Side-chain swaps in a nanobody against a DNA methyltransferase

The target was a DNA methyltransferase from Cellvibrionaceae.

Target sequence: MTLPSSLAPFSQRVITLLQSVPYGRVATYGAIAAAAGSPRAARQVVRLLHACSDKYQLPWHRIVNRDGEIVLSDEASRWRQARLLEAEGVSVDARGRVDLPRFGWQPPG

Starting nanobody, numbered sequentially along the chain: QLQLVESGGGLVQAGGSMRLSCAASRNIANYEMGWHRQAPGKQRELVAKIDVTIPDYADSVKGRFTISRDNTKNTVYLQMNSLKVEDTAVYYCAAIGFLSERKYWGQGTQVTVSS

This is the structural model for those sequences.
Amino acid sequence: MTLPSSLAPFSQRVITLLQSVPYGRVATYGAIAAAAGSPRAARQVVRLLHACSDKYQLPWHRIVNRDGEIVLSDEASRWRQARLLEAEGVSVDARGRVDLPRFGWQPPG
Amino acid sequence: QLQLVESGGGLVQAGGSMRLSCAASRNIANYEMGWHRQAPGKQRELVAKIDVTIPDYADSVKGRFTISRDNTKNTVYLQMNSLKVEDTAVYYCAAIGFLSERKYWGQGTQVTVSS
């Protein structure tokens, strides 16, 4: 899928990196932001996930915070993320945490 | 765009069974999938939906219909048993993105139950 040139360059890099997160692995918002060239822009990664996940088929369920926590704002979305991760073989504990040493994926660059 | 194409409809006698399929143009793991139907002169109504793994059914079809999904084939199924004349309708596949909440529809497949 070719990204439109009207997207900001940072957004294009984030979308490409998100599409690269492998089945059965997770990445952090901060690691995606850093690999896209703006290490302090984790909030922008969150905003892109909400705005663009359907359009670009982003694996939003594979993205967690730096502590491995599922942090979407509503309970239904958090439940769905945990179930989607478990379907890929990624264990989610009772507090909504993923073991980053075991399941973490570091984006290139 | 997510595209949905239904198949498997046709003519069946009351008491019979039929299985509908809905092929999606891309991965459906991030969608709530469902089936709706519209009988002549009536409003489109929800028949069944599946939220990740949790199905939910209209009262009129509970115990007779089963929704299932195979994400590896990007396909959703509706198994319809003990069919009644009242089940006659055009059946539509639907998808709602979990995060986006955008809704997509198929073109529909006719199911006709004869007595």
């Amino acid at each position: 899928m070719t990204l439109p040139s009207s997207l900001a360059p940072f957004s294009q890099r984030v979308i490409t990196l998100l599409q690269s997160v492998p089945y059965g692995r997770v990445a952090t918002y901060g690691a995606i932001a850093a690999a896209a060239g703006s290490p302090r822009a984790a909030r922008q990664v969150v905003r892109l996930l909400h705005a663009c996940s359907d359009k670009y088929q982003l694996p939003w369920h594979r993205i967690v915070n730096r502590d491995g926590e599922i942090v979407l704002s509503d309970e239904a979305s958090r439940w769905r993320q945990a179930r989607l991760l478990e379907a890929e073989g990624v264990s989610v504990d009772a507090r909504g945490r993923v073991d980053l040493p075991r399941f973490g994926w570091q984006p290139p660059g | 765009q997510l595209q949905l194409v239904e198949s498997g409809g046709g003519l069946v006698q009351a008491g019979g069974s039929m299985r509908l399929s809905c092929a999606a143009s891309r991965n459906i793991a991030n969608y709530e999938m469902g089936w709706h139907r519209q009988a002549p002169g009536k409003q489109r109504e929800l028949v069944a939906k599946i939220d990740v793994t949790i199905p939910d059914y209209a009262d009129s079809v509970k115990g007779r219909f089963t929704i299932s999904r195979d994400n590896t084939k990007n396909t959703v199924y509706l198994q319809m048993n003990s069919l009644k004349v009242e089940d006659t309708a055009v059946y539509y596949c639907a998808a709602i993105g979990f995060l986006s909440e955008r809704k997509y529809w198929g073109q529909g497949t006719q199911v006709t139950v004869s007595s």

All structures and binding changes described here were computed, not measured.

1. The first round combined F98->K and L99->A in the binder's CDR3, where F98 had rested against target W60 and R80, and L99 against target H50 and W60. Predicted binding deteriorated sharply. No reliable pose emerged; lost hydrophobic contact was a plausible cause, but neither swap could be singled out.

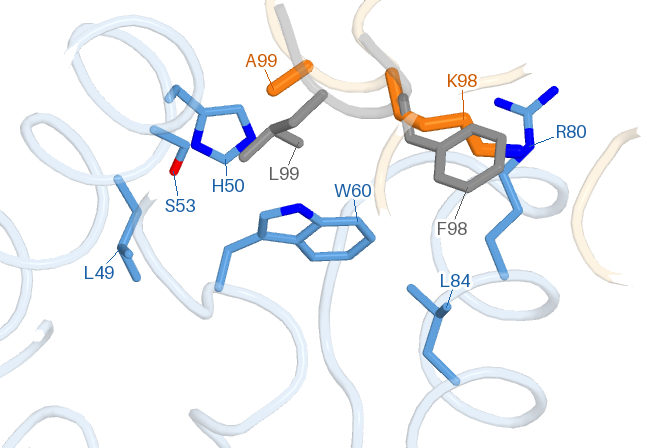
F98->K and L99->A laid onto the parent's pose near target H50, W60 and R80, with old side chains gray, new ones orange and target residues blue. Each close-up shows one of several predicted models, with close polar atoms joined by dashes; the discussion ignores those that don't recur across predictions.

2. E32->D shortened a CDR1 side chain that had only grazed target R80. The computed verdict was greatly reduced binding. The variant could not be placed with confidence, and so faint an original contact did not explain the loss.

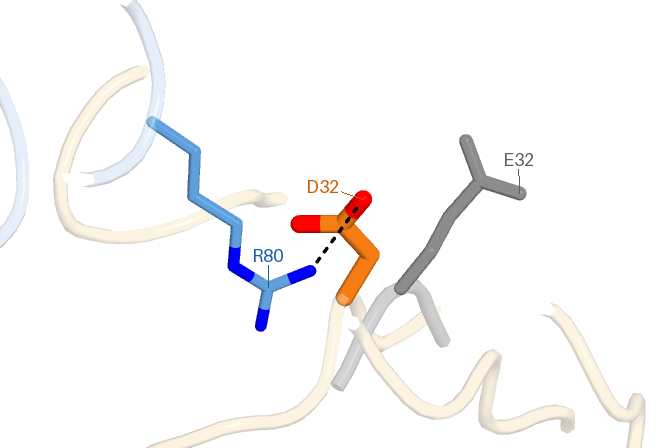
E32->D beside target R80.

3. L99->V and R102->H altered the leucine lying on target H50 and W60 and a CDR3 arginine that brushed target D54. Together they rendered the binder less potent in the prediction. With no trustworthy pose, the cause remained open.

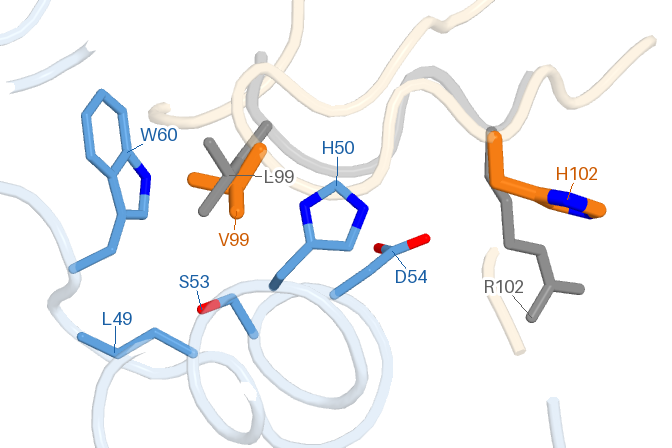
L99->V and R102->H with target H50, D54 and W60.

4. F98->S removed the ring that lay against target W60 and R80. Modelled binding deteriorated. Serine still touched W60 and formed hydrogen bonds to target D54 and W60, but gave up R80. These polar bonds apparently could not replace a broad nonpolar surface.

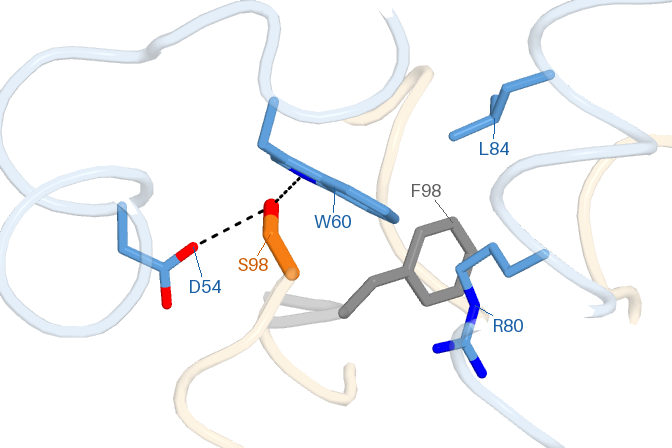
F98->S among target D54, W60, R80 and L84.

5. G97->P replaced a CDR3 glycine that had no lasting contact with the target. The verdict was improved predicted binding, and the variant became the parent. Proline settled against target D54, while binder S100 let go of D54 and binder L99 of target H50. The new packing, or a stiffer loop, may have outweighed those losses.

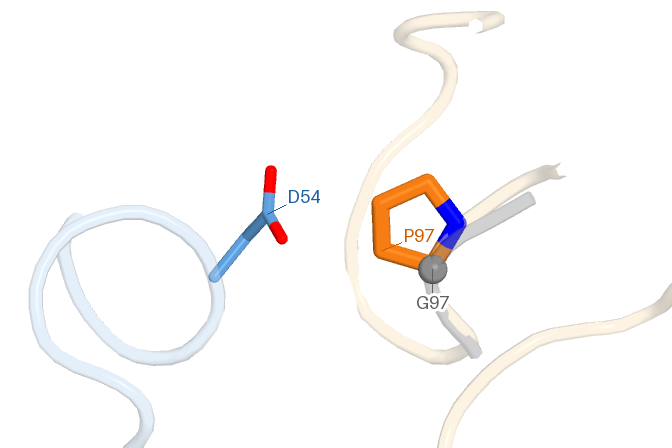
G97->P beside target D54.

6. A29->V enlarged a CDR1 residue that scarcely reached target L84. The swap left the modelled binder neither more nor less potent, and the parent was kept. Valine made the same marginal contact, which probably accounted for the indifference.

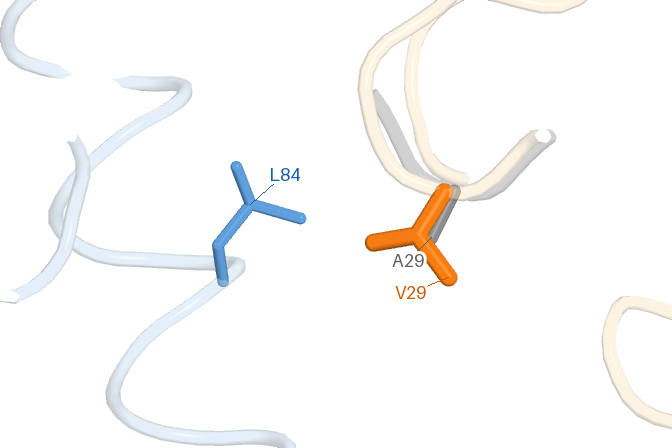
A29->V beside target L84.

7. D51->W in CDR2 was paired with Y104->N in CDR3. The aspartate had formed a salt bridge with target R80, and the tyrosine had packed against and hydrogen-bonded to target D54. Predicted binding fell steeply, and no dependable pose was found. Losing partners for both charged target residues was a likely reason, though tryptophan's bulk may also have mattered.

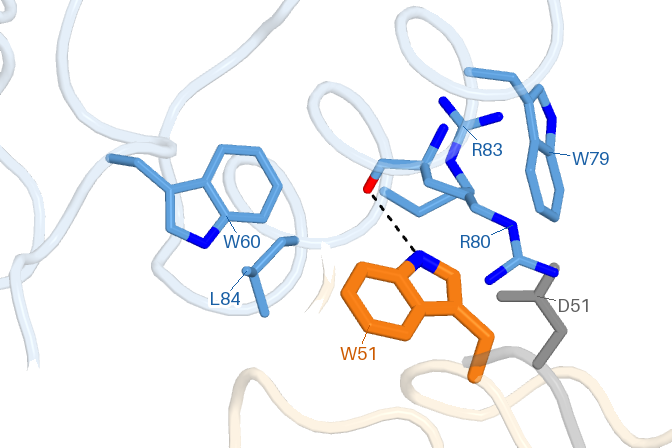
D51->W near target W79, R80 and R83.

8. A29->V, at the fringe of target L84, returned alongside E101->G, which removed a CDR3 glutamate lacking any steady target contact. The computed verdict was improved binding, and both swaps entered the parent. V29 still only skimmed L84, and G101 grazed target D54, but binder L99 gained packing against target L49 and H50, and binder D51 against target R80. Since A29->V alone had been neutral, E101->G probably drove the gain, perhaps by letting the loop resettle or by removing a negative charge near D54.

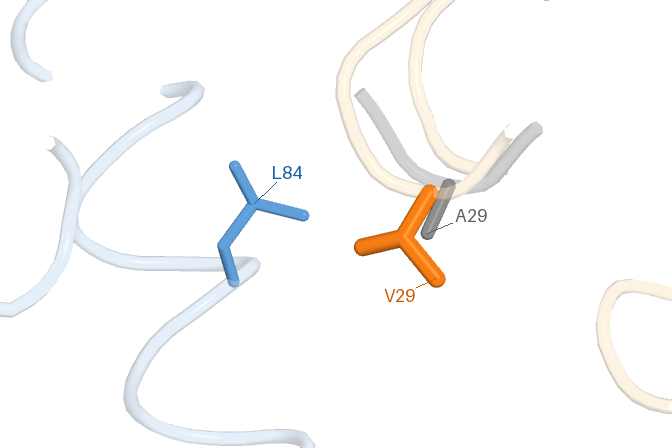
A29->V with target L84.

9. L99->I and Y104->L changed the leucine now nestled among target L49, H50, W60 and L72 and the tyrosine bonded to target D54. The pair rendered the binder far less potent in the model, with no credible pose. Leucine lacks tyrosine's hydroxyl, and isoleucine branches closer to the backbone than leucine; either difference could have contributed.

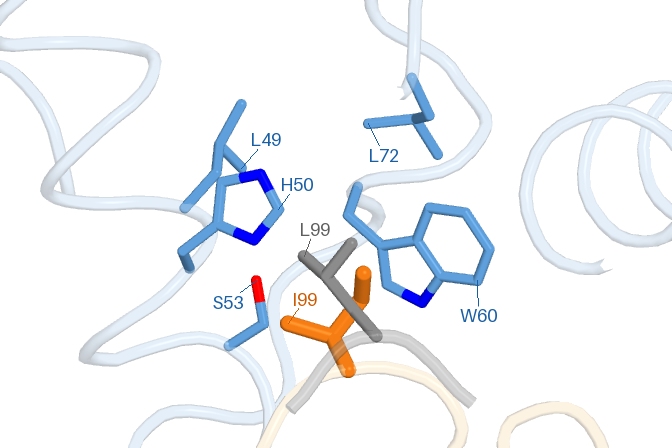
L99->I among target L49, H50, W60 and L72.

10. Y104->N, this time alone, replaced the ring and hydroxyl that engaged target D54. Computed binding deteriorated. Asparagine held no steady contact with the target, suggesting that it was too short to bring its polar group to the aspartate.

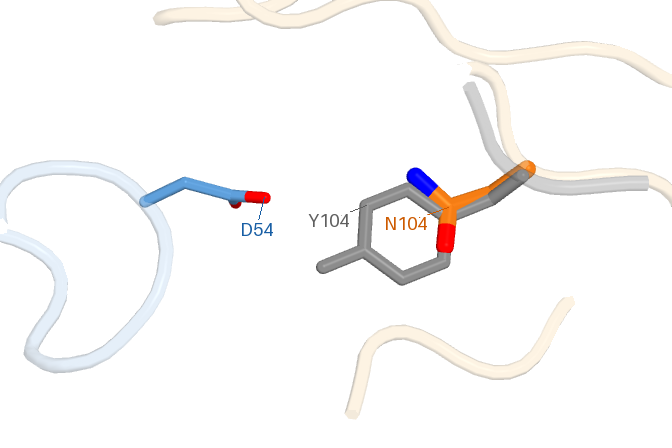
Y104->N with target D54.

11. P97->Y exchanged the proline resting on target D54 for a large aromatic residue. The verdict was reduced predicted binding. Tyrosine lay against target S53 and D54 and hydrogen-bonded to their backbone, but binder D51, L99 and S100 lost contacts with target R80, L49 and H50, respectively. Compact, rigid proline seemed to support the surrounding interface better.

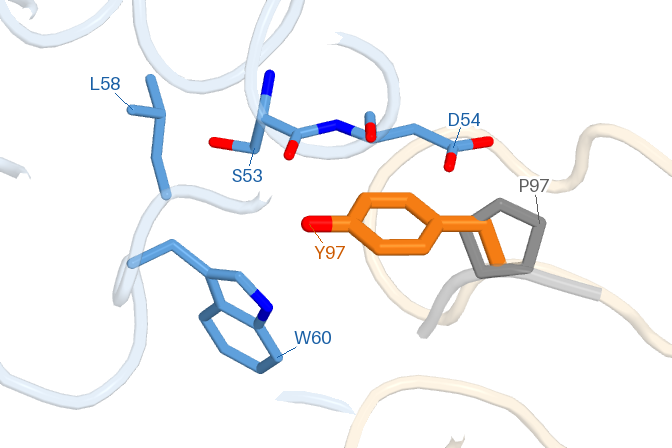
P97->Y near target S53, D54, L58 and W60.

12. N30->L put a nonpolar side chain of similar size in place of a CDR1 asparagine that leaned on target W60. It rendered the binder more potent in the prediction and was carried forward. Leucine reached target W60, H61 and L84, although binder V52 slipped off target W79. This largely aromatic and aliphatic patch presumably suited a hydrocarbon better than an amide.

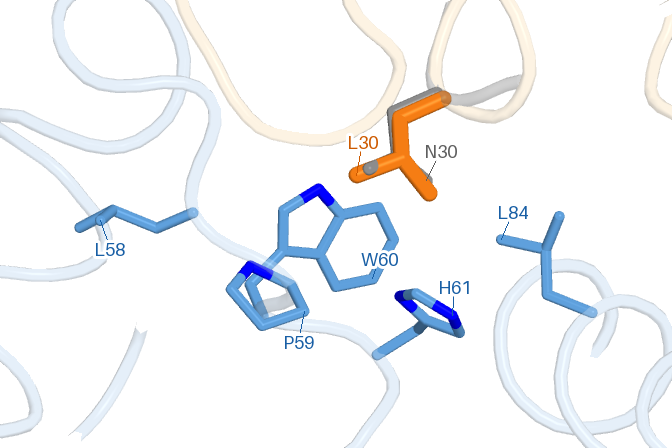
N30->L near target W60, H61 and L84.

13. N27->H changed a CDR1 residue that brushed target Q57, while F98->E replaced the ring lying on target W60, R80 and L84. Modelled binding deteriorated severely, and the pose became uncertain. A charge in the ring's largely nonpolar seat was the likelier cause, though the swaps were not separated.

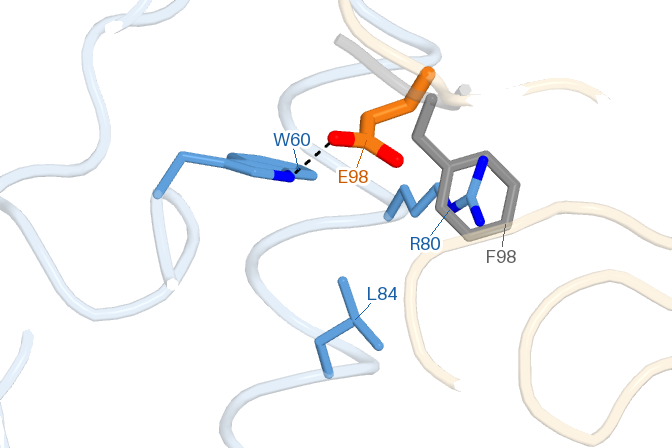
F98->E with target W60, R80 and L84.

14. G101->A added a methyl group to the glycine that grazed target D54. The computed verdict was essentially unchanged binding, so the parent stayed. Alanine made no steady contact; binder L99 and S100 lost their hold on target H50, while binder V52 regained target W79. These shifts may have roughly cancelled.

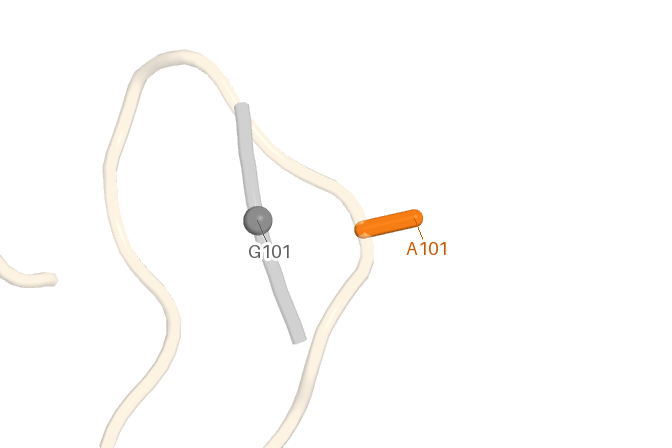
G101->A with the parent laid onto the new pose and no target residue near enough to draw.

15. L30->N and L99->F replaced the leucine on target W60, H61 and L84 and the leucine on target L49, H50, W60 and L72. They rendered the binder much less potent in the model. N30 barely met its patch, whereas F99 kept its predecessor's neighbors and added target S53. Undoing round 12 probably explained some of the loss; the phenylalanine's share was unknown.

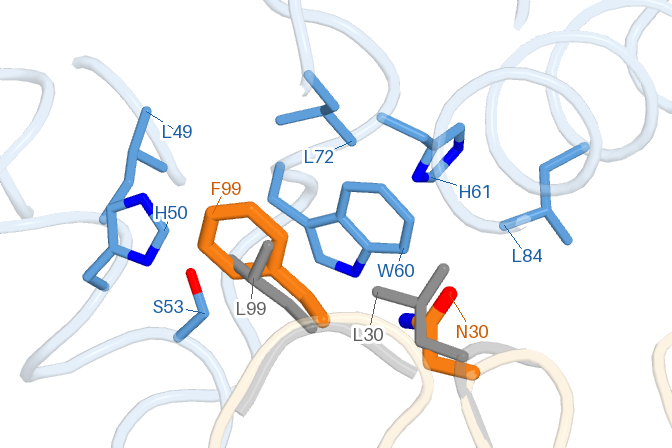
L30->N and L99->F with target L49, H50, W60, H61, L72 and L84.

16. L30->V shortened the side chain spanning target W60, H61 and L84. Predicted binding after this swap deteriorated greatly. Valine retained W60 and H61 but no longer packed against L84, implying that the position needed reach and shape as well as hydrophobicity.

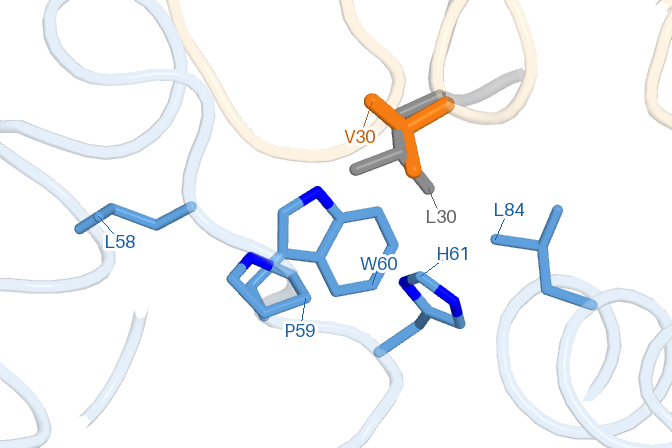
L30->V near target W60, H61 and L84.

17. R26->K and L30->F altered the CDR1 arginine lying along target Q57 and the leucine on target W60, H61 and L84. The modelled verdict was reduced binding. Lysine preserved the Q57 contact, while phenylalanine kept W60 and H61 but missed L84. That gap may have outweighed a new hydrogen bond from binder Y31 to target Q57 and a salt bridge from binder E32 to target R80, though a cost from lysine could not be excluded.

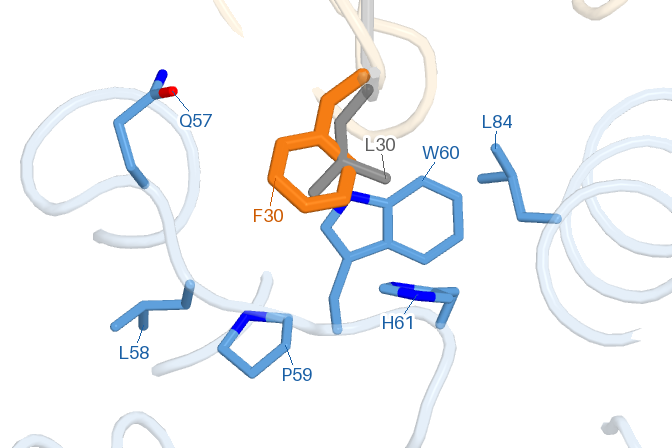
L30->F near target Q57, W60, H61 and L84.

18. F98->P replaced the aromatic ring set against target W60, R80 and L84. The swap was predicted to render the binder far less potent. Proline kept only W60, and binder L30, V52 and S100 also lost contacts. Its smaller surface and constrained backbone probably unsettled the wider interface.

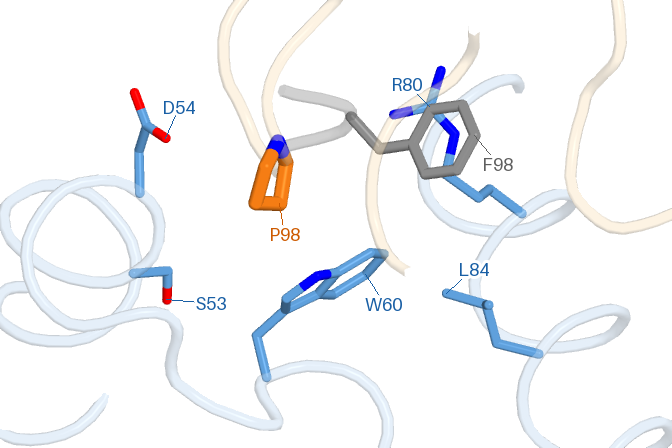
F98->P with target W60, R80 and L84.

19. L30->W placed a bulky indole where leucine had touched target W60, H61 and L84. Computed binding remained comparable, and the parent was retained. Tryptophan lost L84 but spread along the target loop from Q57 to H61 and hydrogen-bonded to H61. This wider footprint apparently supplied compensation that valine and phenylalanine had lacked.

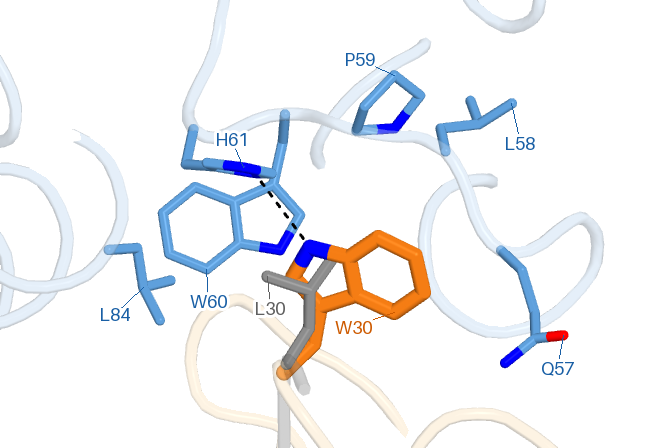
L30->W with target Q57, L58, P59, W60, H61 and L84.

The best design was the parent formed in round 12, carrying A29->V, N30->L, G97->P and E101->G. Its interface was modelled with confidence, and its predicted binding was far better than that of the starting nanobody.

Final sequence: QLQLVESGGGLVQAGGSMRLSCAASRNIVLYEMGWHRQAPGKQRELVAKIDVTIPDYADSVKGRFTISRDNTKNTVYLQMNSLKVEDTAVYYCAAIPFLSGRKYWGQGTQVTVSS

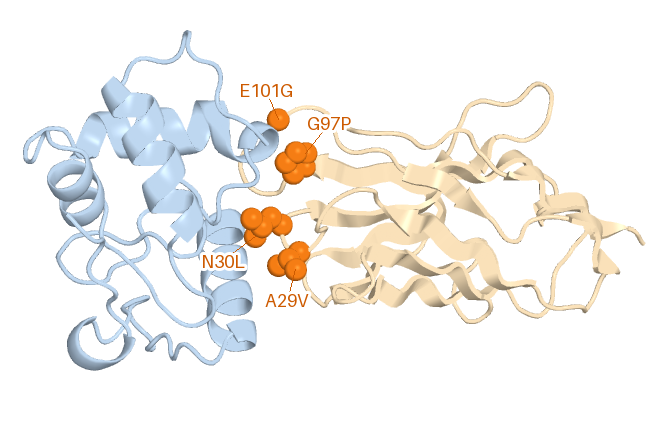
The whole final complex, with the target pale blue, the binder pale orange and the side chains that differ from the start as orange spheres.

Against this target, the predictions favored well-fitted nonpolar side chains around its W60. Binder F98 supplied an aromatic ring that also met target R80 and L84, binder L99 lay among target L49, H50 and L72, and binder L30 extended to target H61 and L84. At position 30, tryptophan served about as well as leucine. In CDR3, the predictions also favored proline at 97 and a small, uncharged residue at 101.

Polar contacts bordered this center. Binder Y31 and Y104 hydrogen-bonded to target D54, binder D51 paired with target R80, and binder T53 bonded to target R83, although of these only Y104 was tested alone. The predictions argued against removing the rings at binder positions 98 and 104, or shortening L30 or E32. Every variant that replaced L99 or D51 also fared worse, though always in company with another swap. New hydrogen bonds did not by themselves improve predicted binding when existing packing was given up.